# Designing a minibinder for a Serratia tail fiber assembly protein

The binder covers a surface with two parts on its target, a tail fiber assembly protein from Serratia. One is a patch of strands and loops. The other is the face of a helix, where methionine and leucine side chains lie between polar and acidic residues. Nothing here has been tested in an assay: all structures and effects on binding are model predictions.

Target sequence, which may be a single domain of the protein: MMAYKFSAKTNSFYPAAMLEDYRQAGTLPDDLIDTDEEEYRTYTATPPVGKVRGANEHGAPAWVIPPPPTQEQLEMAALLEKNRRTEEAEAYIAPLARAEKYDIATPEERGLLVSWEKYSVQLSRIKPEAAPDIDWPQPPQ

Starting minibinder, 64 residues: SSNSYFPMLTEEQLEEAIKQAKKLGDKEAEKVFEDLLEAYRRGDYPRYNALAKKGVKLFKKLFR

Here is the predicted structure of the unmutated complex.
């Protein structure tokens, strides 16, 4: 009796002792196979570089090349990148805007402020749902 | 052919989402992302998948 079973459909290991709990919850797949302790330890450990856990043609766990991202995954990556760039721009703008407000900005600082503010406006117009077809603005040099 | 799985929210995205939820004081989102991250790290994909749709909705809210 193996301690864990694996489902290729869900790419998941299920404790054999808890199968009834998953069945009651409506989340028990119909393609479970037995796995031994070495398979469980191998495929729940850190993957090799460039690989992820998947299943082979026999429904057993295996290291596979990651599939391409889905549209929703691309949109979420774009949301995170937009946020990172926006926070960076805000960090540059805040001290430059204070220097301008109190009339101590150098000409170089005023030029940088304009560049970062224009960049920030361009970022605000980025639509993450258009990923991967996003024309990211270039940050100020 | 293989039955590949690539999680809807990656470990890195979940870590960033937890940081953002804490920054914004969103305790519900923080808990959901922590549960997703724990489930991912354990390989408990049934639990991960049960929470994933809610996690995606909250992620989009946090980073809007």
């Amino acid at each position: 009796m193996m301690a864990y079973k694996f489902s290729a459909k869900t790419n998941s290991f299920y404790p054999a002792a808890m199968l009834e709990d998953y069945r009651q919850a409506g989340t028990l797949p119909d393609d479970l196979i037995d796995t031994d302790e070495e398979e469980y330890r191998t495929y729940t450990a850190t993957p090799p570089v460039g690989k992820v856990r998947g299943a082979n043609e026999h429904g057993a766990p295996a290291w596979v090349i990651p599939p391409p991202p889905t549209q929703e995954q691309l949109e979420m990556a774009a949301l995170l990148e937009k946020n990172r760039r926006t926070e960076e721009a805000e960090a540059y703008i805040a001290p430059l805007a204070r220097a301008e407000k109190y009339d101590i900005a150098t000409p170089e600082e005023r030029g940088l402020l304009v560049s970062w503010e224009k960049y920030s406006v361009q970022l605000s117009r980025i639509k993450p749902e258009a990923a991967p077809d996003i024309d990211w603005p270039q940050p100020p040099q | 052919s293989s039955n590949s799985y690539f999680p809807m929210l990656t470990e890195e995205q979940l870590e960033e989402a937890i940081k953002q939820a804490k920054k914004l004081g969103d305790k519900e989102a923080e808990k959901v992302f922590e549960d997703l991250l724990e489930a991912y790290r354990r390989g408990d994909y049934p639990r991960y998948n049960a929470l994933a749709k809610k996690g995606v909705k909250l992620f989009k809210k946090l980073f809007r």

At the start, the binder's N-terminal loop spans both parts, with F6 against target V52, P66 and P67, and with M8 and L9 against target M76. Binder Y45 and P46 sit on the strand patch. Binder E16, V56, F59 and F63 line the target helix, flanked by salt bridges from K60 to target E72 and from K23 to target E87.

Each design is made from the template, meaning the best design so far, and is ranked against it.

## The N-terminal loop and the target helix

Design 1 makes the substitution L9Y in the binder's loop, where leucine rests against target M76. It ranks higher and becomes the template. The tyrosine keeps that contact, while neighboring M8 leaves target E72 and gains a backbone hydrogen bond to target Q73. The benefit may come from how the larger ring settles the loop.

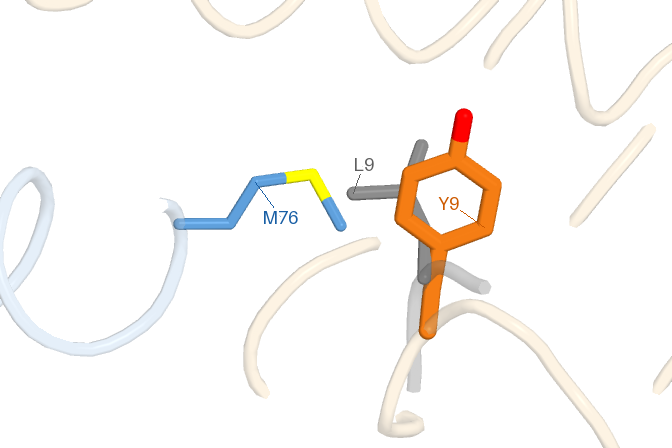
L9Y beside target M76, with the old side chain in gray, the new one in orange and the target in blue. In every panel, a dashed line is a polar contact in that particular model; only those that persist from model to model count as bonds in the text.

Design 2 tries E16F in binder helix 1, at a glutamate that lies against target L80. It ranks lower, so the template keeps E16. Phenylalanine meets the same leucine and finds no new partner. The contacts do not explain the drop, though a partly exposed site may suit a polar side chain better.

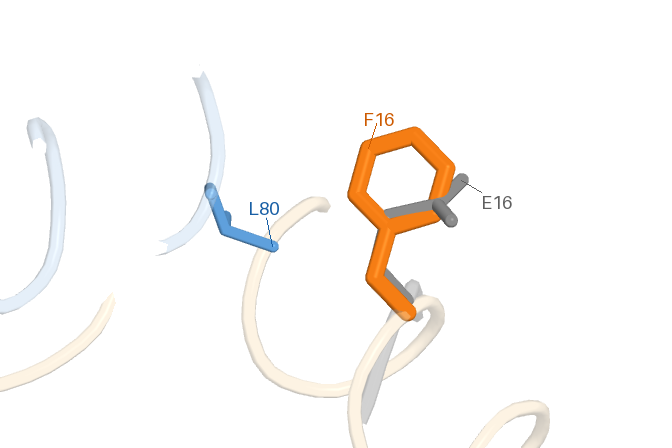
E16F next to target L80.

In the template, binder Y5 leans on the target loop at K9 and T10. Design 3 substitutes Y5H, ranks about the same and is not kept. Histidine retains both contacts and hydrogen-bonds to the backbone of target K9, while its own backbone bonds to target N11. These bonds may do little more than replace bonds to water.

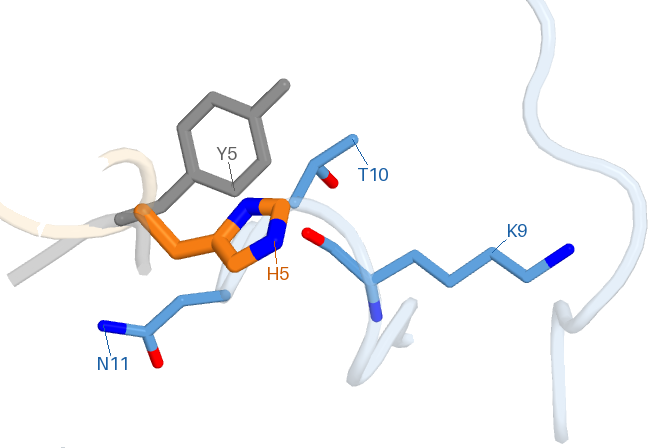
Y5H with target K9, T10 and N11.

Design 4 pairs F6L with P7D in the loop. The template's F6 nestles against target V52, V64 and P67, and the backbone of P7 bonds to target Q73. The pair ranks lower. D7 preserves its backbone bond, but binder M8 loses its bond to Q73, and L6 only grazes target T10, N11, S12 and R53. Removing the ring from its nonpolar patch is a plausible cause, although the substitutions are not separated here.

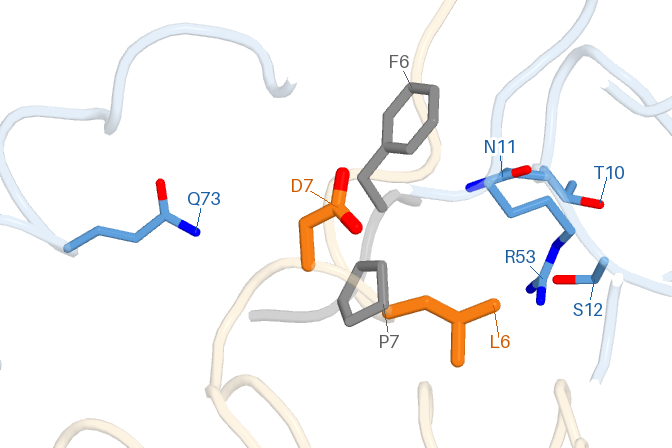
F6L and P7D near target T10, N11, S12, R53 and Q73, with the old binder laid onto the new pose.

Design 5 combines F6Y, at the same valine and proline patch, with Q13F in helix 1, where glutamine just brushes target M76, A77 and L80. It ranks far lower. Y6 keeps the partners of F6, F13 settles onto the residues that glutamine brushed, and helix 1 gains other contacts with target L80 and R84. However, binder P7 loses its bond to target Q73, K60 comes off target L79, and F63 off target N83. A closer fit at helix 1 may come at the expense of the rest.

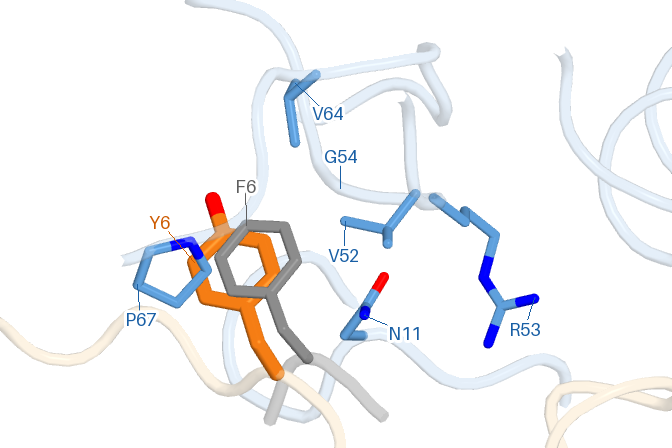
F6Y among target V52, V64, P67 and nearby residues.

Design 6 uses Y5F to remove the hydroxyl from the ring beside target K9 and T10. The ranking is essentially unchanged, and the template stands. F5 touches target T10 and makes a backbone hydrogen bond to target N11. With tyrosine, histidine and phenylalanine faring alike, the ring's polar atoms seem to matter little.

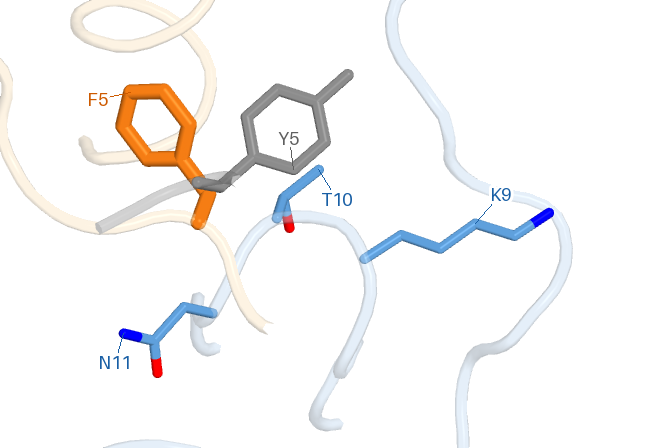
Y5F with target K9, T10 and N11.

Design 7 changes the same tyrosine with Y5P and adds N3D, at a loop residue that only skims target A8 and K9. This one ranks higher, and both substitutions enter the template. P5 fits against target T10 and N11, with a backbone bond to N11, and binder F6 gains contact with target G54. D3 has no lasting partner. H5 and F5 make that backbone bond without benefit, so a stiffer loop or the added negative charge is a likelier reason, though neither substitution is tested alone.

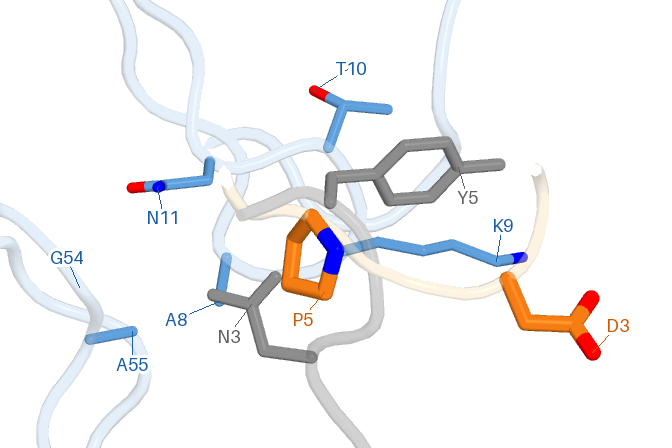
Y5P and N3D near target A8 to N11, G54 and A55.

Design 8 carries P5A, E16R and F63V. In the template, P5 touches target T10 and N11, E16 touches target L80, and F63, near the binder's C terminus, covers target L79, L80 and N83. The result ranks far lower. R16 reaches widely, contacting target L80 and R84, hydrogen-bonding to N83 and forming a salt bridge with E87. Yet A5 keeps only its backbone bond, V63 falls short of target L80, and binder M8 and V56 come off target M76. The lost packing probably outweighs the polar gains.

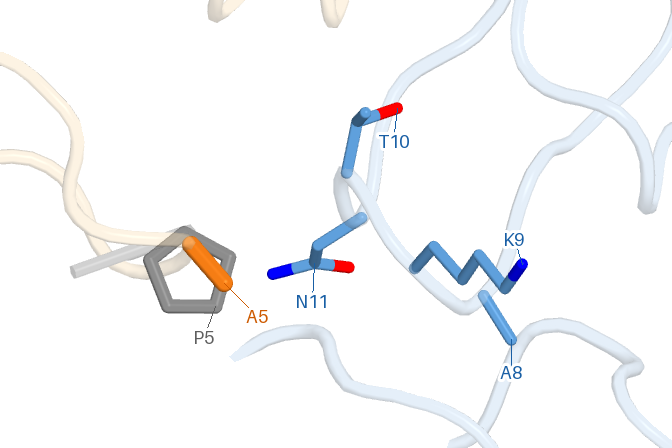
P5A beside target A8, K9, T10 and N11.

Design 9 brings together P7D, M8Q and A52K. Binder P7 and M8 both bond to target Q73 through their backbones, M8 also touches target M76, and A52 in helix 3 has no stable contact. The design ranks higher, and all three substitutions are carried forward.

The binder shifts on the target. The backbone of D7 now bonds to target T70, Q8 lies against target E72, and the backbones of F6 and Y9 take over the bonding to target Q73. F6 trades target V52 and G54 for N11, P5 loses its backbone bond to that asparagine, and K52 remains without a steady partner. The more polar loop may fit the start of the target helix better, but no single substitution can take the credit.

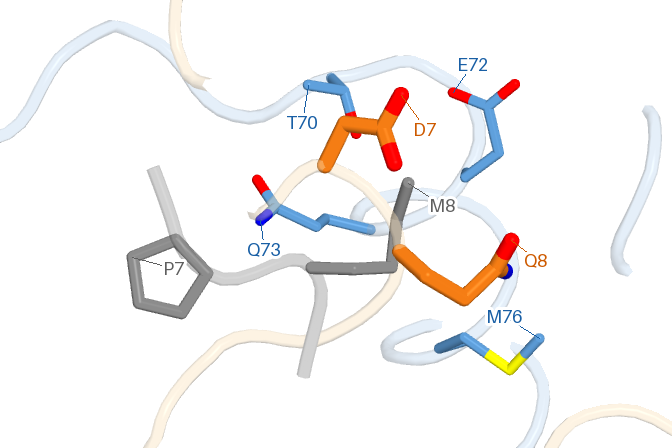
M8Q and P7D with target T70, E72, Q73 and M76.

## Backbone contacts at the strands and the loop

Design 10 places G43Y in the turn before binder helix 3, where the glycine backbone hydrogen-bonds to target S12 and to the backbone of target F13. It ranks far lower. The binder can no longer be placed reliably, so there are no new contacts to read. Glycine allows backbone angles and close approaches that other residues disfavor, and this turn probably depends on one or both.

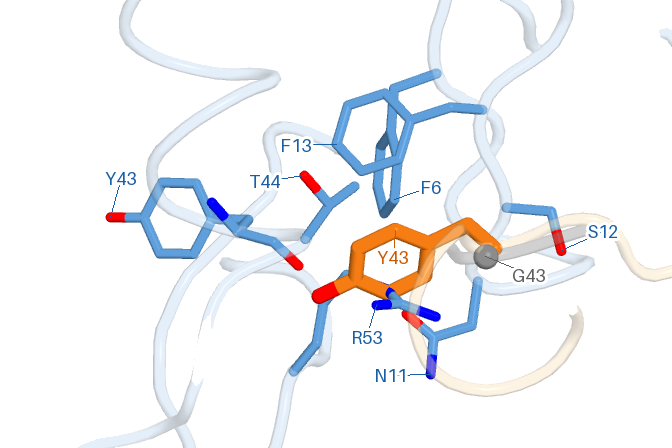
G43Y laid onto the earlier design's pose, near target N11, S12, F13 and R53.

Design 11 substitutes Q8N, Y9Q and R41Y. Binder Q8 rests on target E72, while the backbones of Y9 and of R41, in helix 2, bond to target Q73 and R53 respectively. It falls far below the template and yields no dependable binding arrangement. Side chains can influence where a backbone sits, so both parts of the interface may be disturbed at once.

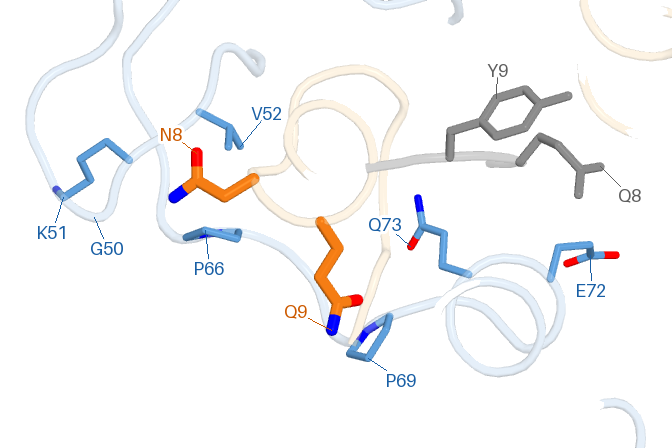
Q8N and Y9Q laid onto the earlier design's pose, with target V52, P66, P69, E72 and Q73 among the residues drawn.

## Helix 1 and the surrounding loops

Design 12 makes Q20I and L24K in binder helix 1. Q20 only brushes target N83 and E87, and L24 has no consistent target contact. The ranking drops sharply. I20 grazes target L80 and N83, and K24 finds no steady partner. Farther away, binder F6 and Y9 lose their bonds to target Q73, and F59 leaves target L80. Residues at the rim apparently affect how the whole binder sits.

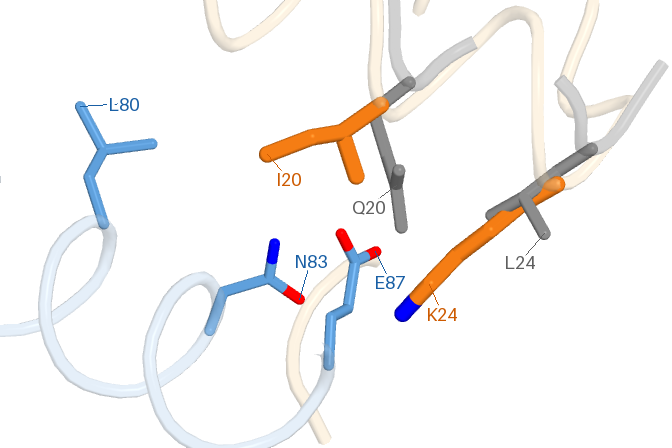
Q20I and L24K facing target L80, N83 and E87.

Design 13 tests A17M alone, at a helix 1 alanine with no regular target partner. It ranks far lower. Methionine just reaches target L80, while binder F6 loses its contact with target N11 and its bond to Q73, and Q8 leaves target E72. The longer side chain may disturb the binder's own packing or its seating, displacing the loop.

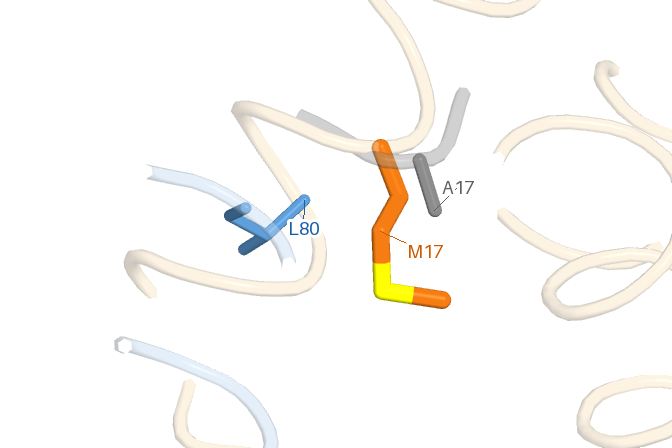
A17M near target L80.

Design 14 combines D7N, Y9V and K23H. The backbones of D7 and Y9 bond to target T70 and Q73 respectively, and K23 forms the salt bridge with target E87. The combination ranks far below the template. N7 has no stable contact, V9 touches target M76, and H23 meets E87 without a salt bridge, as expected of a mostly neutral side chain. Binder Q20 and L24 gain contacts along the target helix, but P5 loses target N11 and Y45 its backbone bond to target S12. The losses at several anchors likely add up.

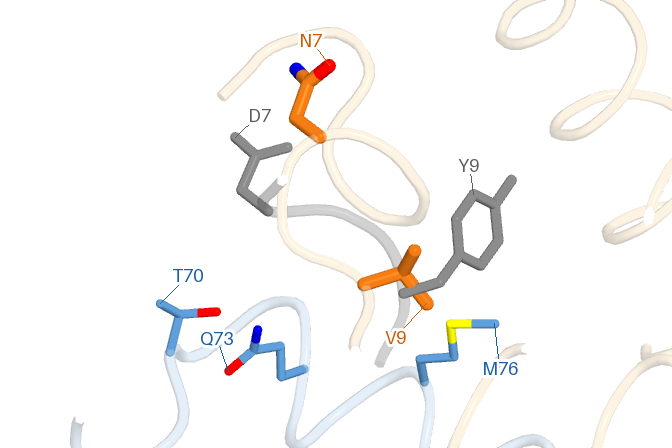
D7N and Y9V with target T70, Q73 and M76.

Design 15 introduces Y9Q, T10Q and F63M. Binder Y9 and T10 both engage target Q73, by a backbone bond and by packing respectively, and F63 covers target L79, L80 and N83. It ranks far lower, with the binder's position left uncertain. Flexible side chains may be poor replacements for the aromatic rings. Y9Q also appears in design 11, which casts suspicion on it without isolating it.

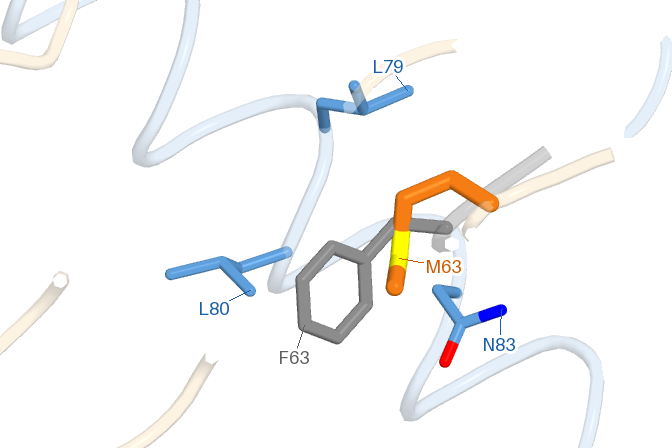
F63M laid onto the earlier design's pose, beside target L79, L80 and N83.

Design 16 joins A17M, at the helix 1 alanine that lacks a steady target contact, with D44N, at a loop aspartate that skims target S12 and Y22. It lands far lower. The binder shifts, with M17 grazing target L80 and N44 grazing target Y22. Binder F6 moves from target N11 back to V52, V64 and P67, while D7 and Q8 let go of target T70 and E72. A17M alone causes a large drop, so little can be concluded about D44N.

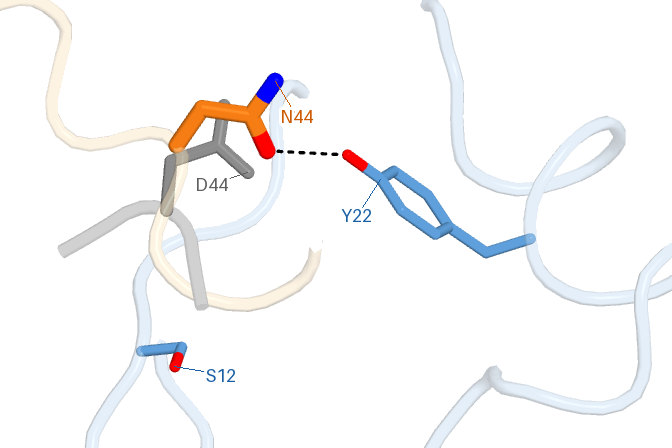
D44N near target S12 and Y22.

## The binder's two ends against the target helix

Design 17 makes Q20N, L62M and F63Q. Binder Q20 lightly touches target N83 and E87, L62 in helix 3 just reaches N83, and F63 lies across target L79, L80 and N83. The design ranks far lower and gives no trustworthy placement. A polar glutamine is probably a poor cover for the target's leucines, though the other substitutions may contribute.

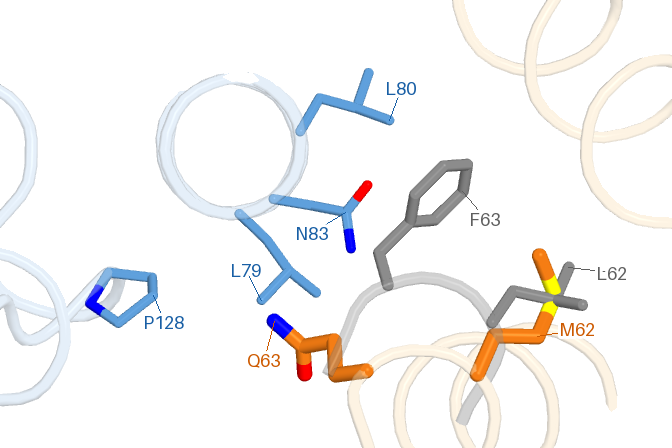
F63Q and L62M laid onto the earlier design's pose, with target L79, L80, N83 and P128.

Design 18 substitutes F6E alone, where phenylalanine rests on target N11 and bonds through its backbone to target Q73. It ranks far lower. E6 keeps the backbone bond but not the packing, and binder D7, Q8 and Y9 lose their respective contacts with target T70, E72 and Q73. New hydrogen bonds join the Q8 backbone to target Q73 and Q20 to the backbone of target L80, and K52 forms a salt bridge with target E72. These do not compensate, suggesting that the ring helps hold the loop in register.

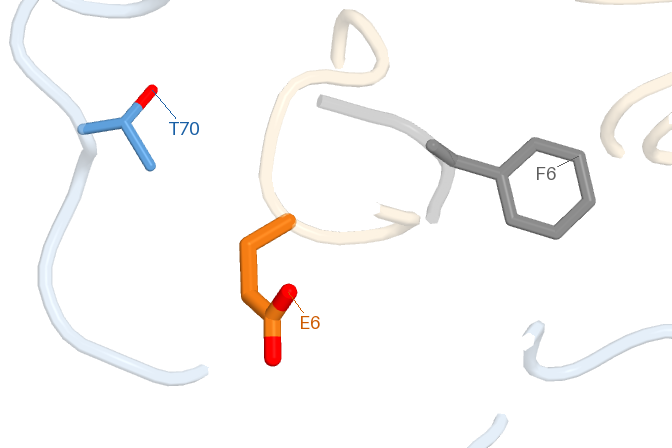
F6E near target T70, with the old binder laid onto the new pose.

Design 19 pairs F6E, again replacing the ring on target N11, with L24K, at the helix 1 leucine that has no steady target partner. It ranks lower than the template, though by less than F6E alone. E6 only brushes target T70 and Q73, and the other contacts rearrange as in design 18, but K24 now lies against target E87 and forms a salt bridge with it. That bridge plausibly softens the loss. It seems to depend on context, since K24 does not form it in design 12.

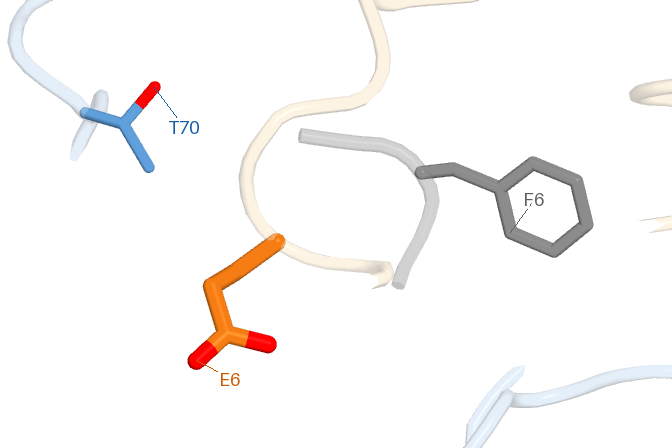
F6E in design 19 beside target T70, with the old binder laid onto the new pose.

## The whole interface

The best design overall is design 9, which carries N3D, Y5P, P7D, M8Q, L9Y and A52K. It ranks far higher than the starting binder, and its interface is predicted with confidence.

Its sequence: SSDSPFDQYTEEQLEEAIKQAKKLGDKEAEKVFEDLLEAYRRGDYPRYNALKKKGVKLFKKLFR

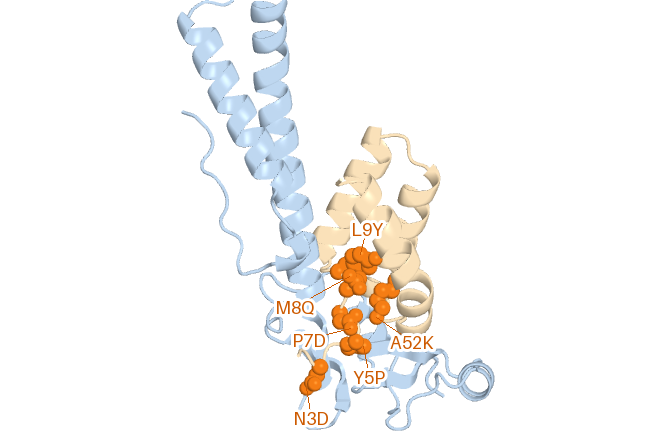
The whole final complex, with the target in pale blue, the binder in pale orange and the side chains that differ from the start as orange spheres.

The predictions favor a binder loop that offers its backbone to target T70 and Q73, here through F6, D7 and Y9. Position 6 does best as phenylalanine: glutamate is very costly on its own, and designs with leucine or tyrosine also rank lower. Tyrosine beats leucine at position 9, the only gain traced to a single substitution. Position 5 accepts several rings, with proline favored in company with D3, and the polar D7 and Q8 are favored as a set with K52.

On the strand patch, the favored arrangement has backbone bonds from binder Y40 and R41 to target R53, from G43 to target S12 and F13, and from Y45 to target S12, with P46 against target Y14 and Y22. Glycine is the safe choice at 43, although only tyrosine is tried in its place. Along the target helix, the best design covers M76, L79 and L80 with binder F59 and F63, keeps E16 and a small A17, and sets K23 opposite target E87. Every design that replaces F63 or K23 ranks far lower, always with other substitutions present.

The predictions argue against bulk at binder positions 17 and 43, phenylalanine at 16, and an acidic side chain at 6. They also disfavor extra contacts along helix 1 when these cost the loop its backbone bonds or pull side chains off the target's nonpolar helix face.